# Designing a nanobody against a HIT family protein

The target, a HIT family protein from Pseudomonadota: MNEVCLFCEYENFEVIAENDLSFAIRDKYPVTDLHTLILSKEHYETVFDLPTNELMSIFELAKLCRSEILKKDHSVKGFNFGSNSGEVAGQKIEHVHFHLIPRREGDVEPPAAVQNKEIKNNT

The starting binder, a nanobody of 125 residues: QVQLVETGGGLVQAGGSLRLSCAASGRTISSLNMAWFRQAPGTEREFVALISIYGRTKYADSVKGRFVISRDNDKNMAYLQMNSLKSEDTAIYYCGAGESTIVLFSTEPEDYDYWGQGTQVTVSS

Backbone model:
Amino acid sequence: MNEVCLFCEYENFEVIAENDLSFAIRDKYPVTDLHTLILSKEHYETVFDLPTNELMSIFELAKLCRSEILKKDHSVKGFNFGSNSGEVAGQKIEHVHFHLIPRREGDVEPPAAVQNKEIKNNT
Amino acid sequence: QVQLVETGGGLVQAGGSLRLSCAASGRTISSLNMAWFRQAPGTEREFVALISIYGRTKYADSVKGRFVISRDNDKNMAYLQMNSLKSEDTAIYYCGAGESTIVLFSTEPEDYDYWGQGTQVTVSS
Repeated sequence: MNEVCLFCEYENFEVIAENDLSFAIRDKYPVTDLHTLILSKEHYETVFDLPTNELMSIFELAKLCRSEILKKDHSVKGFNFGSNSGEVAGQKIEHVHFHLIPRREGDVEPPAAVQNKEIKNNT
Repeated sequence: QVQLVETGGGLVQAGGSLRLSCAASGRTISSLNMAWFRQAPGTEREFVALISIYGRTKYADSVKGRFVISRDNDKNMAYLQMNSLKSEDTAIYYCGAGESTIVLFSTEPEDYDYWGQGTQVTVSS
């Protein structure tokens, strides 16, 4: 039984966008400026638990959020878009969420789940 | 294709309340995101509140806790309940509507497709 999931009570967040099945918020601890989380309104733990329509809803909202970010910040040159599944992959909260991370030349290191493990550059 | 008409404006003393109404015609508001903006003389049109087709609301910081937006899809109406009014709330209030089912919670007037004529709210001390 799911007792309390913070993301299931999305009414308590400052939502920046929504569609029928999903909603978007800014990450409280952004990797880069305008780092966005896109989440299902219903509770699912990982991307692999999502019905296809839920996944498509998240993707459609991600496209809107990407467009909004590009409008706001001309310096954005690309995005990381993905979801961590499982604690060892960096998932901290057991409600599925996708990271949409704007990237700019000379910005911070990639998210930890994809960090390069080279000896000198593994920071 | 959608017409919006605001009513309920008027003169009210500070601390008082008013309820603005926005009547829609031409189509049902069940498919419309509804918003209120306001404009005081010498200023740009300013976001006040919105309610999405999914029922989520957003408010400007200056009105949070004092104003409540609502909708009645059966009556094709949107409302703005304004409580604890202040002199700085004096403005022309506009009802706006947007058609998108993918809702950006936008505070920008250009993101809304239809507008009413506005109704004056004047708050006196």

The site centres on a target strand, I16 to N19, with neighbouring loop residues such as V15 and D20 and a helical surface bearing E60, L61, L64 and E68. It mixes acidic and hydrophobic side chains, and the nanobody meets it with its CDR2 and CDR3 loops. Residues are numbered sequentially along each chain, not by an antibody scheme.

All structures and binding effects here come from computation rather than measurement. Each step makes replacements in the current lead, the best design so far.

## The target strand and the loops facing it

What happens when the binder takes S to T at position 100 and F to Y at position 105?

Computed binding goes up, and this becomes the current lead. In CDR3, F105 lies along target V15 to E18 and shares a backbone hydrogen bond with target I16. Y105 keeps these contacts and adds a hydrogen bond to target E18, whose carboxylate suits a hydroxyl donor. Binder position 100 has no lasting contact either way.

Elsewhere, binder Y54 gains a hydrogen bond to target D20, binder I102 reaches target E60, and binder D111 forms a salt bridge with target K71. Target E18 loses its hydrogen bond with binder S52 and its packing with binder R56. The new hydroxyl plausibly helps, but neither replacement is tested alone.

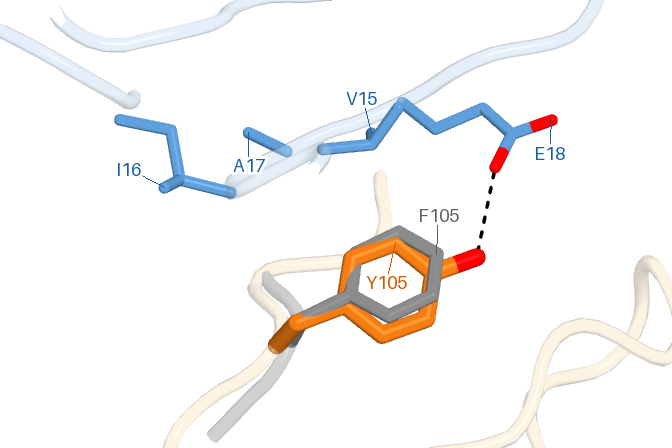
F to Y at binder position 105, with the old side chain gray, the new one orange and target V15 to E18 blue. Only one of the repeated predictions is pictured each time, with dashes for its possible hydrogen bonds; some don't hold up in repeat predictions, and the text doesn't count them.

What follows from I to W at position 53 with Y to F at position 105?

The pair is predicted to impair binding greatly and is dropped. Binder I53, in CDR2, has no stable contact, while F105 lacks the hydroxyl that bonds to target E18. The variant cannot be placed reliably on the target, so its contacts are unknown. Since the starting design docks with F105, the bulky W53 may share the blame.

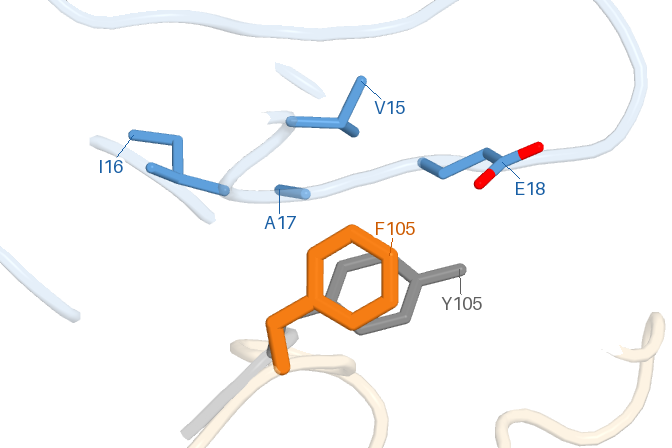
Y to F at binder position 105, laid onto the earlier design's pose beside target V15 to E18.

How does K to T at position 58 fare alongside L to V at position 104?

It underperforms badly in silico, and the current lead stays. Binder K58 forms a salt bridge with target E14, and binder L104 rests against target E68. No trustworthy pose emerges, but removing the charge and shortening the hydrophobic side chain could weaken both contacts.

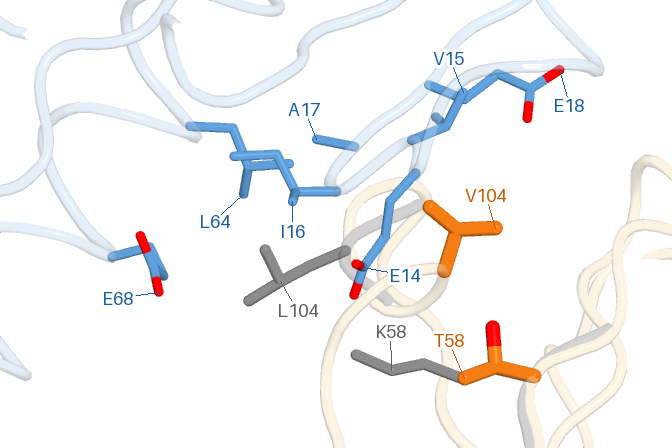
K to T at binder position 58 and L to V at position 104, laid onto the earlier design's pose near target E14 to E18, L64 and E68.

## The CDR1 periphery

What do I to L at position 29 and S to K at position 31 do?

They are predicted to improve binding, and both are carried forward. Neither CDR1 position holds a steady contact before or after. Binder L104 gains packing against target L64, while binder I102 leaves target E60 and binder D111 loses its salt bridge to target K71. A positive charge might suit this acidic site, but the contacts do not explain the gain.

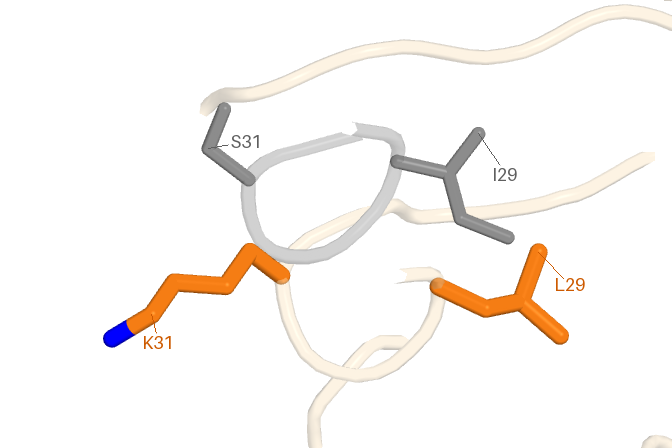
I to L at binder position 29 and S to K at position 31, with no target residue close enough to draw.

## Around target E18

What comes of T to S at position 100 with Y to L at position 105?

Computed binding falls steeply, so neither is kept. Binder position 100 still makes no steady contact. Binder L105 retains the backbone bond to target I16 and packing on target V15 to A17, but loses both packing and hydrogen bonding with target E18. Leucine probably covers the strand less well than a ring.

Binder S52 and R56 recover their earlier contacts with target E18, and R56 also packs against target Y10. However, binder Y54 loses a hydrogen bond to target D20, and binder L104 leaves target L64.

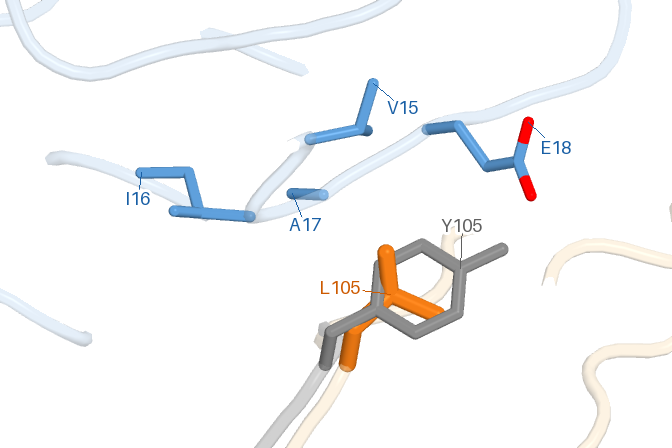
Y to L at binder position 105, beside target V15 to E18.

How about R to S at position 56 with Y to F at position 105?

A large predicted loss of binding rules this pair out. Binder R56, in CDR2, leans on target V15 and forms a salt bridge with target E18. The new pose is uncertain, but short, neutral serine and a ring without its hydroxyl would plausibly deprive E18 of both polar partners.

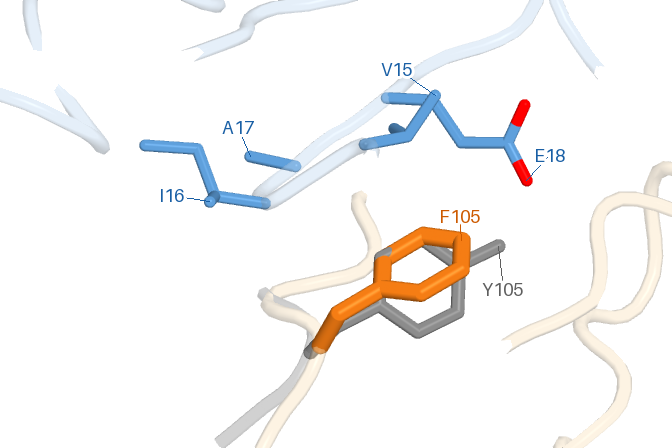
Y to F at binder position 105, beside target V15 to E18.

What is the effect of Y to R at position 54 and L to M at position 104?

Computed binding drops sharply, and the current lead stands. Binder Y54 spreads over target E18 to D20 and hydrogen-bonds to D20, while binder L104 sits against target L64 and E68. The variant has no dependable pose. Arginine's charge may be a poor substitute for a flat ring, or flexible methionine may fit the helix less well.

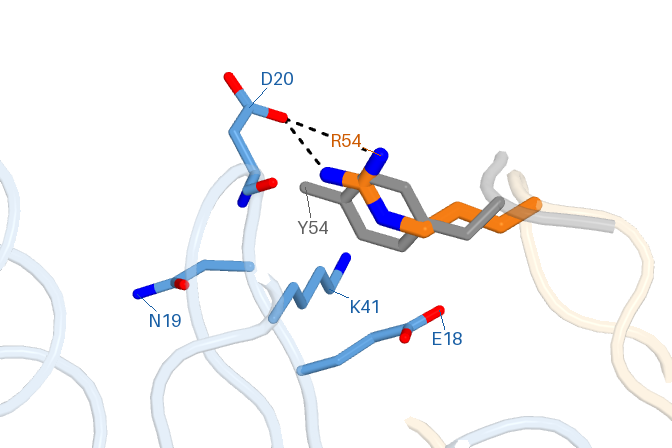
Y to R at binder position 54, near target E18, N19, D20 and K41.

What changes with R to K at position 56 and Y to S at position 105?

This step underperforms by a wide margin in silico and is discarded. No reliable pose shows the new contacts. Lysine keeps the charge facing target E18 but lacks arginine's broad hydrogen-bonding group, and serine removes the ring covering target V15 to E18. Either could matter.

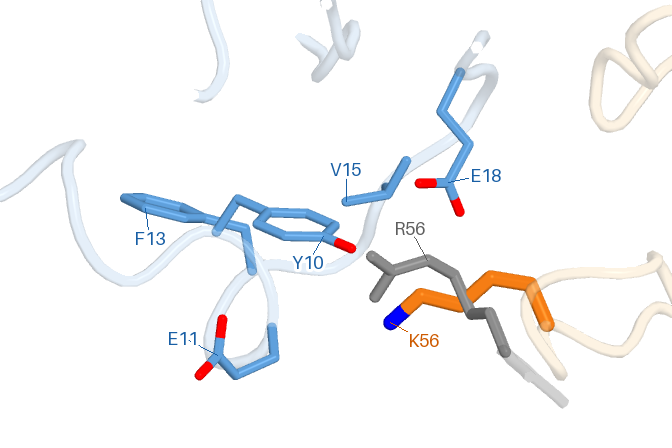
R to K at binder position 56, near target Y10, E11, F13, V15 and E18.

## The flanks of CDR3

Where do G to R at position 98 and T to G at position 107 take the design?

It outperforms the current lead in silico and takes its place. Neither position has a lasting target contact in either form, so the contacts offer no explanation. Moving a glycine could alter how CDR3 bends, and arginine could complement the acidic site from a distance, but both ideas are conjecture.

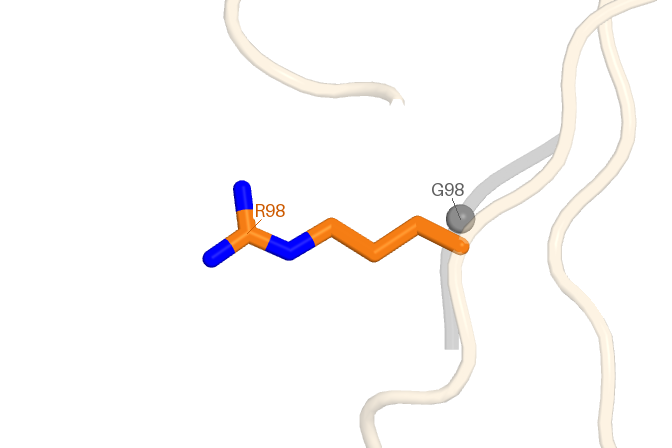
G to R at binder position 98, with no target residue close enough to draw.

## From target V15 to D20

What results from R to L at position 56 and V to R at position 103?

They are predicted to impair binding severely and are not kept. Leucine cannot reproduce binder R56's salt bridge with target E18. Binder V103 pairs with the backbone of E18, which a long arginine might disturb, though the variant's placement is too uncertain to tell.

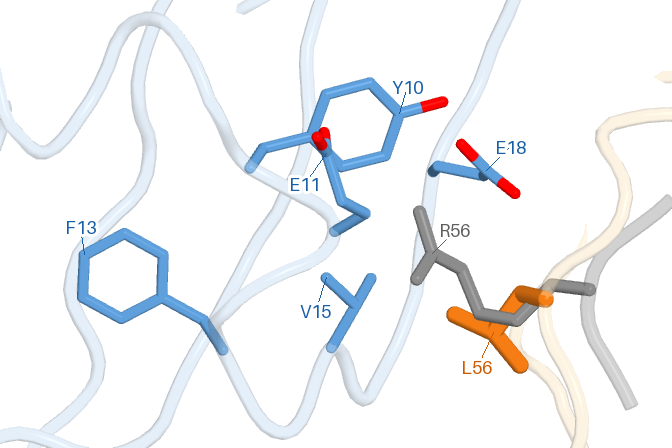
R to L at binder position 56, near target Y10, E11, F13, V15 and E18.

How do R to H at position 56 and Y to W at position 105 compare with the current lead?

Computed binding is far lower, so both are dropped. Histidine is shorter than arginine and mostly neutral, while tryptophan is larger than tyrosine and lacks its hydroxyl. Both could disrupt bonding to target E18, but no credible pose confirms this.

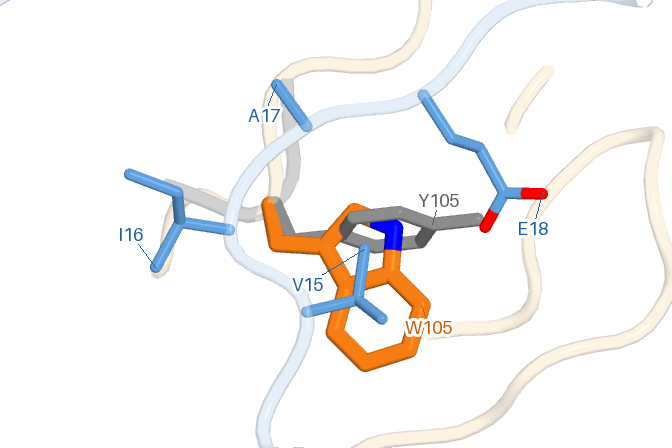
Y to W at binder position 105, beside target V15 to E18.

What about Y to L at position 54 with R to T at position 56?

The design underperforms heavily in silico and is set aside. It gives up the ring and hydroxyl facing target D20 and the charge facing target E18. Its pose is unresolved, but CDR2 probably loses much of its grip.

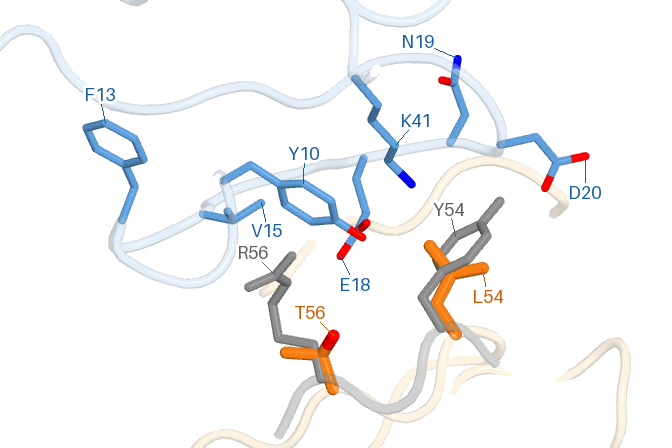
Y to L at binder position 54 and R to T at position 56, near target V15, E18, N19 and D20.

What happens with Y to K at position 54 and Y to V at position 105?

Computed binding goes far down, leaving the current lead in place. Together, these binder tyrosines cover target V15 to D20. The new contacts cannot be established, but flexible lysine and small valine seem unlikely to replace those flat surfaces.

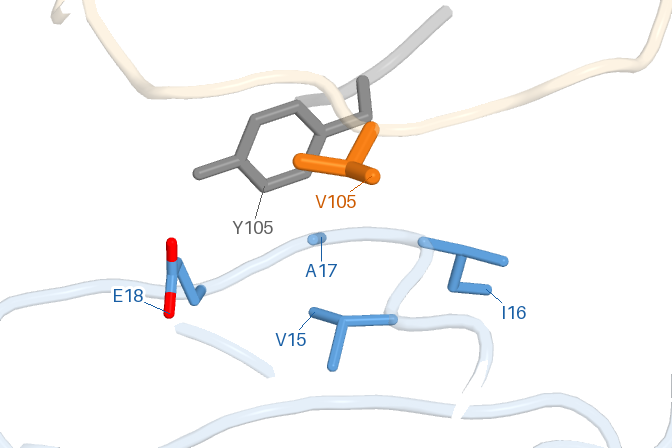
Y to V at binder position 105, beside target V15 to E18.

How does the design respond to Y to F at position 54 and T to S at position 101?

Computed binding is essentially unchanged, and the current lead is retained. Binder F54 still covers target E18 to D20 but loses the hydrogen bonds to D20. Binder position 101 only grazes that stretch in either form. This suggests that the ring at position 54 matters more than its hydroxyl.

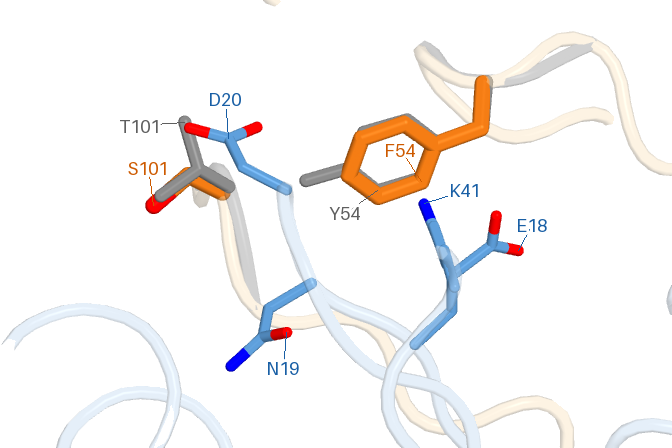
Y to F at binder position 54 and T to S at position 101, near target E18, N19, D20 and K41.

## The helix beside the strand

What do T to W at position 101 and L to F at position 104 bring?

They are predicted to impair binding greatly, and neither is adopted. Binder W101, like threonine, only brushes target E18 to D20. Binder L104 at this stage packs against target E68 alone, whereas F104 also reaches target L64. These contacts do not explain the loss, although the added bulk may strain CDR3.

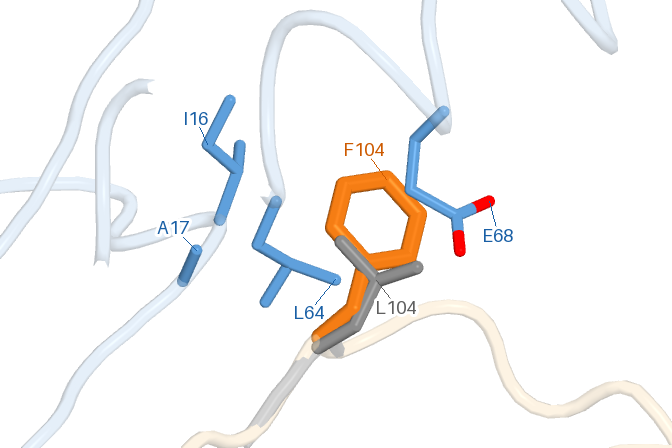
L to F at binder position 104, near target I16, A17, L64 and E68.

## The whole interface

The best design overall: QVQLVETGGGLVQAGGSLRLSCAASGRTLSKLNMAWFRQAPGTEREFVALISIYGRTKYADSVKGRFVISRDNDKNMAYLQMNSLKSEDTAIYYCGARETTIVLYSGEPEDYDYWGQGTQVTVSS

It carries L29, K31, R98, T100, Y105 and G107. It far outperforms the starting nanobody in silico, and its interface is predicted with confidence.

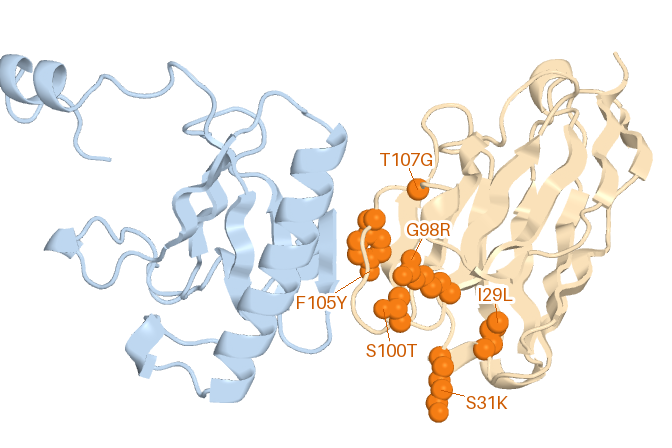
The final complex, with the target pale blue, the binder pale orange and side chains that differ from the start as orange spheres.

The predictions favor a binder that surrounds target E18. Binder V103 and Y105 pair with the strand's backbone, the ring of Y105 covers the strand, and its hydroxyl and the charge of binder R56 engage E18. Binder position 54 appears to need an aromatic ring, Y or F, over target E18 to D20. Aliphatic side chains meet the helix, with binder I102 against target E60, L61 and L64, and binder L104 against target E68.

The predictions disfavor replacing binder R56 or Y105, removing the ring at position 54, or enlarging positions 101 and 104 together, while leaving room for change in CDR1 and the flanks of CDR3. Because every replacement comes paired with another, these preferences for single positions remain inferences.